# A nanobody against a ParB-like nuclease family protein from Bacillaceae

Target sequence: MKTLDDIILNRLRQSPPKDCSVVPGSTPVIAFGKFRSAKVATISLNPSYHEFDIVKGERRFHTLESLGITKYEEINETHKNLVLDYCERYFERPGIVYSDWFDRIADFLKKSTGYDYYDGTACHLDLSQWATLDVWGKLSSNQKKALISSSDLELLGEIIKNGQIHTLFLNGKTTSKEIFKYLNIKPQKILLRPTTKAEKTKYKVEGYVAQTDRILEMKIGRTINLIGWNTYLKYAGKDTIEILSQWVGQEIQIFKSQK

Starting nanobody, numbered sequentially: QVQLQESGGGLVQPGGSLRLSCAASGSISRFFLVGWYRQAPGKQRELVAAILNDGSTYYADSVKGRFTISRDNAKNTVYLQMNSLKPEDTAVYYCTALRPGSDARYWGQGTQVTVSS

Predicted complex (target, then binder):
């Protein structure tokens, strides 16, 4: 398999692992947005099953049923192009985006970096391309191992290698910890705000930074920046958002100045 | 809030059949997923079968070909037809439902299925 598109087709033809609660008939979610030209990506563990809800009579992503087939090995070039069309145009389809999840992150990225899902300068990727009916935190270790297959990690590496992404963003402590573990990357921790006691429960704010020239054994051919933080943005207060936004903006500038 | 009530459990010999029902207090047509989990003593709860709002179905590999999930939206009821039962199917079976766009999952109280010679 020599091209990114050939690798994607081969990945799409693989059946989901057994007993992992994969959303039935779902296709692997290759990416959210313009992954070929995006400059940055957020990365998480797997797609939400909400992505396979039907919204206003429309699907966010294709299924075997919407492709008119019953088996993954029936996926051909025409089916691949249909799947990729929905993936690449995810943020161009008004009223389709799972905005409860994406809008908070989009606002943060735009404020901190100027990158945006909605103009195609940012995309979203996952370690596993399979959406599951059980949320990631409820899956067993064996299920997680099966869902993050060598094919999933190969596709992730090939997307990054063949694209223009220079920075991966990791939202939240648990997500960051698991992604660094699965990628075998040791981040540097940076204390951005110590614990305070003023209102009883102000938690510390931490950043995570790393750089790599590979995804596991796959050499990318350039340095990739990884930036994570310990607070899930959905639940973060205004002052935490401001601290993280300033810091992320600084880290991007530092990385880019190292040309 | 939706309430779910299971029925149809009981004692059955290996090779026998049971039909579980899950009656909902509200419309099940609005749920992304309705389905069945089971938990045997000392084991983790596992997803057995589910039916999505588009009619697609999920089955655990251990029950494929033996169990059939269906729903009747007019009666707000989900069914699990269990054929060719084996002792390893012995568990408490829980009905579950999941709304689109929400992490909130509803659970029934459970019904015991015992497969014993």
């Amino acid at each position: 398999m020599k091209t990114l598109d050939d690798i994607i087709l081969n990945r799409l033809r693989q059946s989901p692992p057994k007993d992992c609660s994969v959303v039935p008939g779902s296709t692997p979610v290759i990416a959210f947005g313009k992954f070929r030209s995006a400059k940055v990506a957020t990365i998480s563990l797997n797609p939400s099953y909400h992505e396979f809800d039907i919204v206003k009579g429309e699907r966010r992503f294709h299924t075997l049923e919407s492709l008119g087939i019953t088996k993954y090995e029936e996926i051909n070039e025409t089916h691949k192009n249909l799947v990729l069309d929905y993936c690449e145009r995810y943020f161009e389809r008004p009223g389709i985006v799972y905005s409860d999840w994406f809008d908070r992150i989009a606002d943060f990225l735009k404020k901190s970096t100027g990158y945006d899902y909605y103009d195609g300068t940012a995309c979203h990727l996952d370690l596993s391309q399979w959406a599951t009916l059980d949320v990631w935190g409820k899956l067993s270790s064996n299920q997680k191992k099966a869902l993050i297959s060598s094919s999933d990690l190969e596709l992730l590496g090939e997307i990054i290698k063949n694209g223009q992404i220079h920075t991966l963003f990791l939202n939240g402590k648990t997500t960051s910890k698991e992604i660094f573990k699965y990628l075998n990357i040791k981040p540097q921790k940076i204390l951005l705000r110590p614990t305070t006691k003023a209102e009883k429960t102000k938690y510390k704010v931490e950043g995570y930074v790393a750089q790599t020239d590979r995804i596991l054994e796959m050499k990318i051919g350039r340095t990739i920046n990884l930036i994570g933080w310990n607070t899930y943005l959905k639940y973060a207060g205004k002052d935490t958002i401001e601290i993280l936004s300033q810091w992320v903006g600084q880290e991007i500038q530092i990385f880019k100045s190292q040309k | 809030q939706v309430q779910l009530q299971e029925s149809g459990g009981g004692l059955v010999q290996p090779g026998g059949s049971l039909r579980l029902s899950c009656a909902a207090s509200g419309s099940i047509s609005r749920f992304f997923l309705v389905g069945w989990y089971r938990q045997a003593p000392g084991k983790q709860r596992e997803l057995v079968a589910a039916i999505l709002n588009d009619g697609s179905t999920y089955y655990a590999d251990s029950v494929k070909g033996r169990f059939t999930i269906s729903r009747d939206n007019a009666k707000n009821t989900v069914y699990l037809q269990m054929n060719s039962l084996k002792p390893e199917d012995t568990a408490v079976y829980y009905c579950t439902a999941l709304r689109p766009g929400s992490d909130a999952r509803y659970w029934g109280q459970g019904t015991q299925v015992t497969v014993s010679s």

All structures and binding outcomes here are predictions, with no experimental measurements behind them.

## CDR3 and CDR2 around target Y49, L133 and P24

In round 1, the CDR3 mutation L98V was predicted to improve binding, and the variant replaced the starting design as the reference. Valine lay against target Y49 as leucine had, and binder D61 gained packing against target D19. The shorter, branched side chain may have fitted more easily beside the aromatic ring.

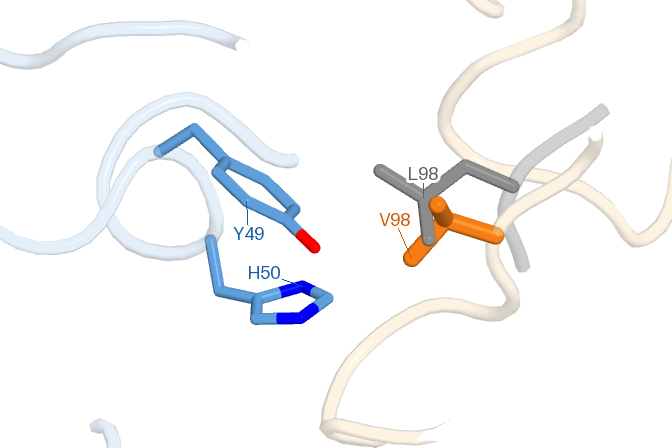
L98V beside target Y49 and H50, with the old side chain gray, the new one orange and target residues blue. Only one of the repeated predictions is pictured each time, with dashes for its possible hydrogen bonds; the text goes by what most predictions agree on, which may be fewer bonds.

Round 2 introduced R105G in CDR3, and computed binding went down sharply. Arginine had hydrogen-bonded to the backbone of target L133; with glycine, no reliable binding arrangement emerged. Loss of the side chain and a more flexible loop were both plausible causes. Arginine stayed.

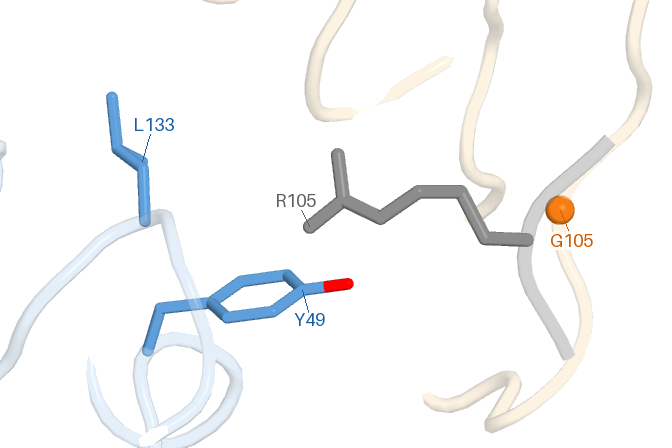
R105G with target Y49 and L133.

The CDR2 mutation L52I came out ahead in the prediction in round 3 and joined the reference. Leucine had touched target P24 and L133, whereas isoleucine touched only P24. The benefit presumably lay in shape, since no contact was added.

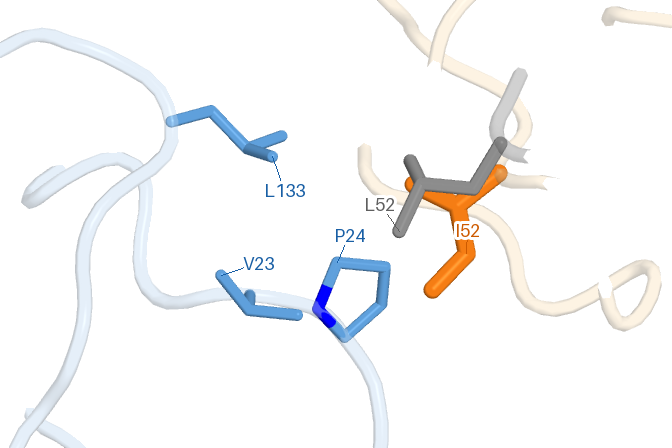
L52I among target V23, P24 and L133.

## Aromatic side chains in CDR1 and CDR2

Round 4 tested F32I in CDR1, which was far inferior by the score and was dropped. Phenylalanine had rested against target Y49, F52, D53 and L133. Isoleucine kept Y49 and D53 and added target H50, but lost the other two, while binder G101 lost its backbone hydrogen bond to target D53. A branched aliphatic group apparently could not span the same surface.

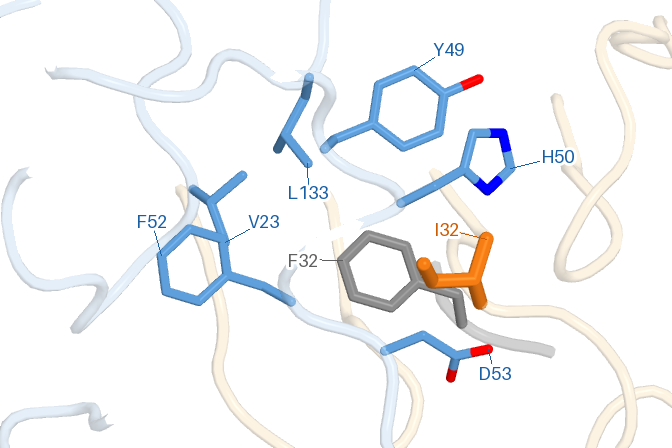
F32I with target Y49, H50, F52, D53 and L133.

In round 5, F32Y was predicted to impair binding, so phenylalanine remained. Tyrosine preserved the contacts with target Y49, F52 and D53 but not L133. Its milder penalty compared with isoleucine suggested that a ring was useful, although the polar hydroxyl may have been awkward to accommodate.

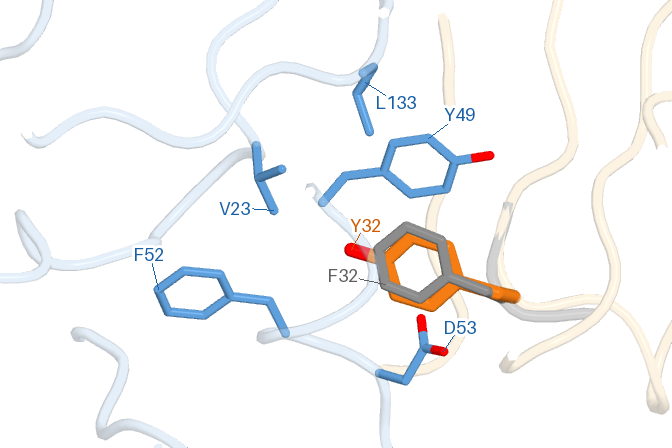
F32Y with target Y49, F52, D53 and L133.

With Y58F in CDR2, round 6 came out far behind in the prediction, and tyrosine was kept. Removing the hydroxyl eliminated a hydrogen bond to the backbone of target S21. The ring still met target S21 and P24, but no longer L133. Either loss could have contributed.

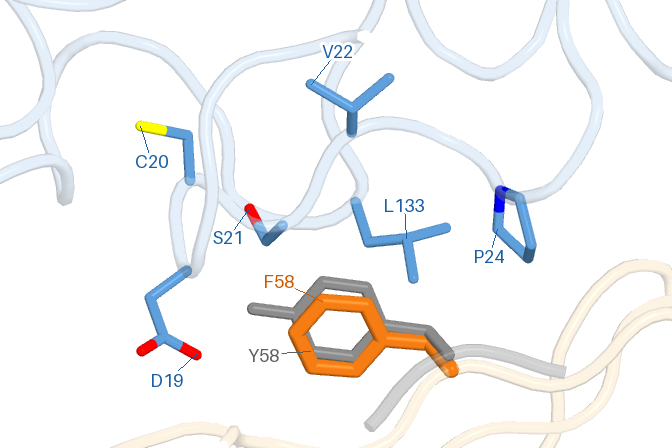
Y58F near target S21, P24 and L133.

## The surface around target D53

Computed binding went up in round 7 with the CDR3 mutation P100S, which was carried forward. Proline had only grazed target H50 and D53, whereas serine hydrogen-bonded to D53. Further bonds formed from binder N53 to target D53 and from binder D103 to target Y98.

In exchange, binder Y58 lost contact with target L133, binder G101 lost its backbone bond to target H50, and binder D103 approached the similarly charged target D100. A hydroxyl donor and a less constrained backbone probably outweighed these costs.

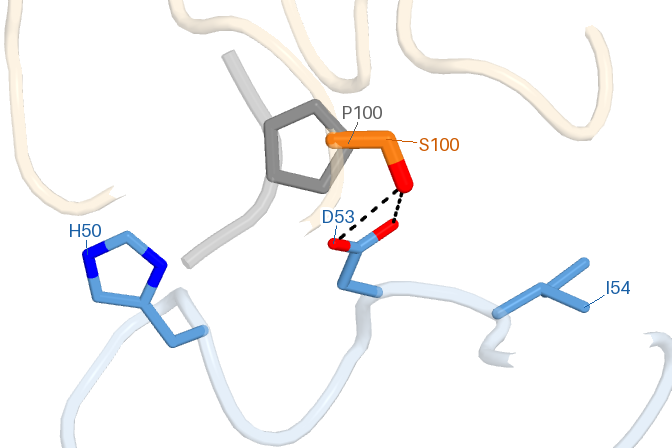
P100S beside target H50, D53 and I54.

Round 8 returned to CDR1 with F32T, which was predicted to impair binding severely and was discarded. Threonine touched target D53 but not Y49 or F52. Binder N53, S100 and G101 all lost their hydrogen bonds to target D53, and new packing elsewhere did not compensate. The phenylalanine ring may therefore have supported the neighboring polar network.

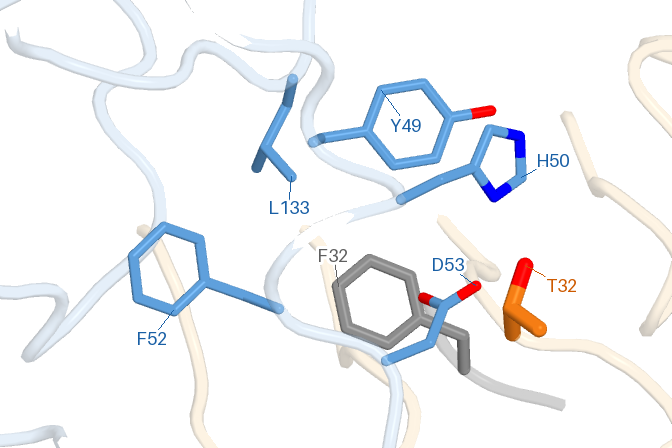
F32T with target Y49, F52 and D53.

## CDR2 along target S21 to P24

In round 9, Y58D came out about level with the reference in the prediction and was not adopted. Aspartate retained contact with target P24 but lost both packing and hydrogen bonding at S21, and binder D103 lost its bond to target H50. Meanwhile, binder I52 and N53 gained packing against target V23 and I54, respectively, and binder D54 hydrogen-bonded to target T63. These gains, absent with Y58F, may have made the S21 bond dispensable.

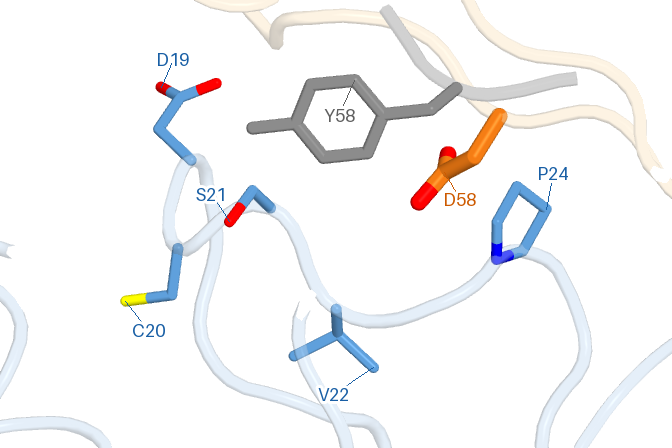
Y58D alongside target S21, V22 and P24.

The adjacent mutation T57V left computed binding essentially unchanged in round 10, and threonine stayed. Both side chains merely brushed target P24, suggesting little role for the hydroxyl at the interface.

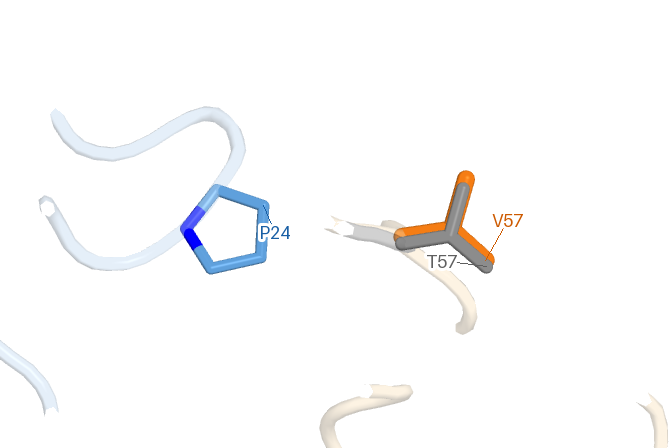
T57V near target P24.

## CDR3 and CDR1 near target L133 and H50

Round 11 brought R105Y in CDR3, which was inferior by the score and was set aside. Tyrosine preserved the hydrogen bond to the backbone of target L133, so that bond alone could not explain the preference for arginine. Binder F32 traded target F52 for L133, a possible cost, even though binder D103 moved clear of the like charge on target D100.

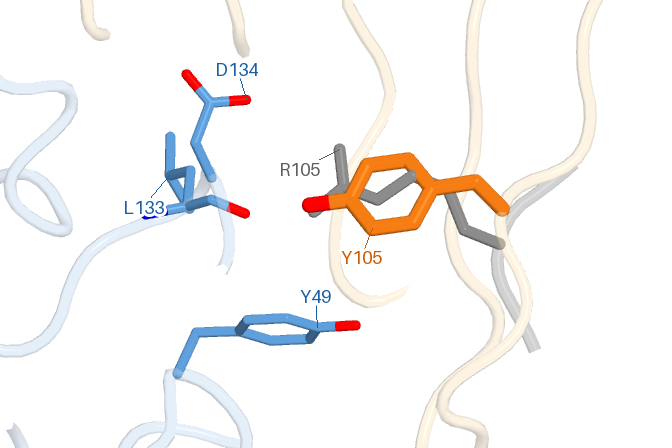
R105Y with target Y49, L133 and D134.

In round 12, L33I in CDR1 was predicted neither to improve nor to impair binding, and the reference stood. Isoleucine kept leucine's contact with target L133 and added Y49, showing that an extra contact need not bring an advantage.

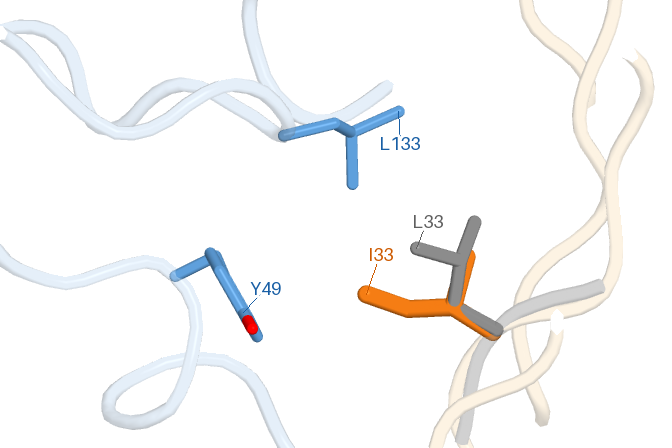
L33I beside target Y49 and L133.

The CDR3 mutation S102I, in round 13, was roughly equivalent by the score and was not retained. Either residue only skimmed target H50. Binder D103 gained packing against that histidine and moved away from target D100, without evident benefit.

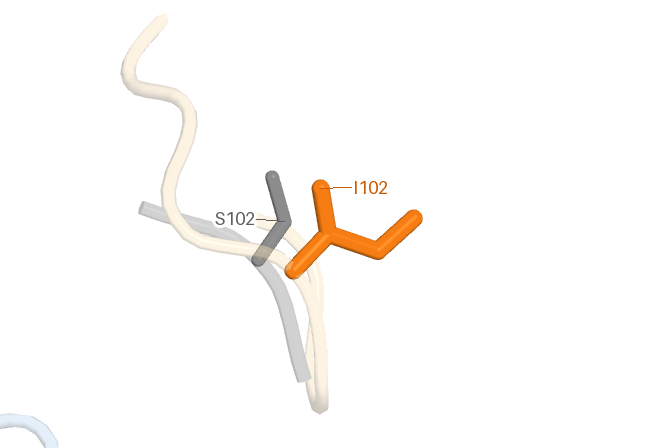
S102I, with no target residue close enough to be drawn.

## CDR2 beside target P24

With S56L in CDR2, computed binding went down in round 14, and serine was kept. Both residues lay against target P24, and the variant added packing from binder Y58 to target L133 and from binder D61 to target D19. The contacts did not explain the decline.

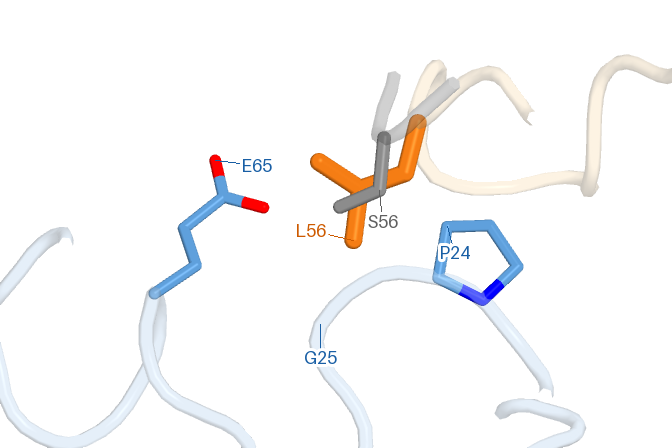
S56L with target P24, G25 and E65.

## The interface as a whole

The best design combined L98V, L52I and P100S, and came out far ahead of the starting nanobody in the prediction.

Final sequence: QVQLQESGGGLVQPGGSLRLSCAASGSISRFFLVGWYRQAPGKQRELVAAIINDGSTYYADSVKGRFTISRDNAKNTVYLQMNSLKPEDTAVYYCTAVRSGSDARYWGQGTQVTVSS

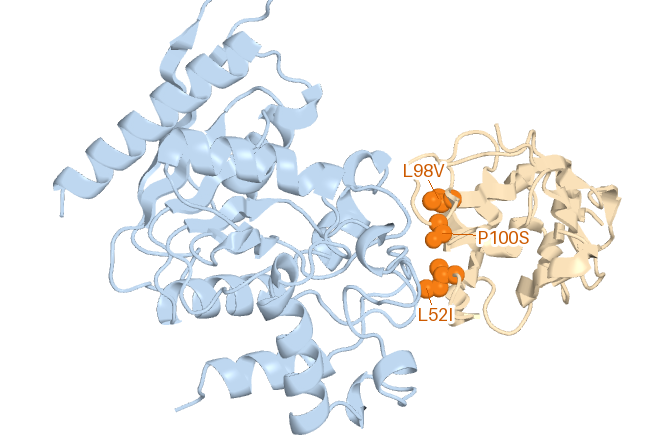
The final complex, with the target pale blue, the binder pale orange and the mutated side chains as orange spheres.

The predictions favored a binder that paired well-shaped hydrophobic side chains with hydrogen bonds to target D53. They preferred phenylalanine at binder position 32 against target Y49 and F52, valine at 98 against Y49, isoleucine at 52 against P24, and serine at 100 bonding to D53. Arginine was the best residue tried at binder position 105, by the backbone of target L133. At binder position 58, tyrosine suited the target's S21 loop, although aspartate did about as well with rearranged contacts. Framework residues Y37 and L47 also contacted the target but were never varied.

The predictions argued most strongly against isoleucine or threonine at binder position 32, phenylalanine at 58 and glycine at 105, and less strongly against tyrosine at 32 or 105 and leucine at 56. They offered no reward for added hydrophobicity at the peripheral positions 57 and 102.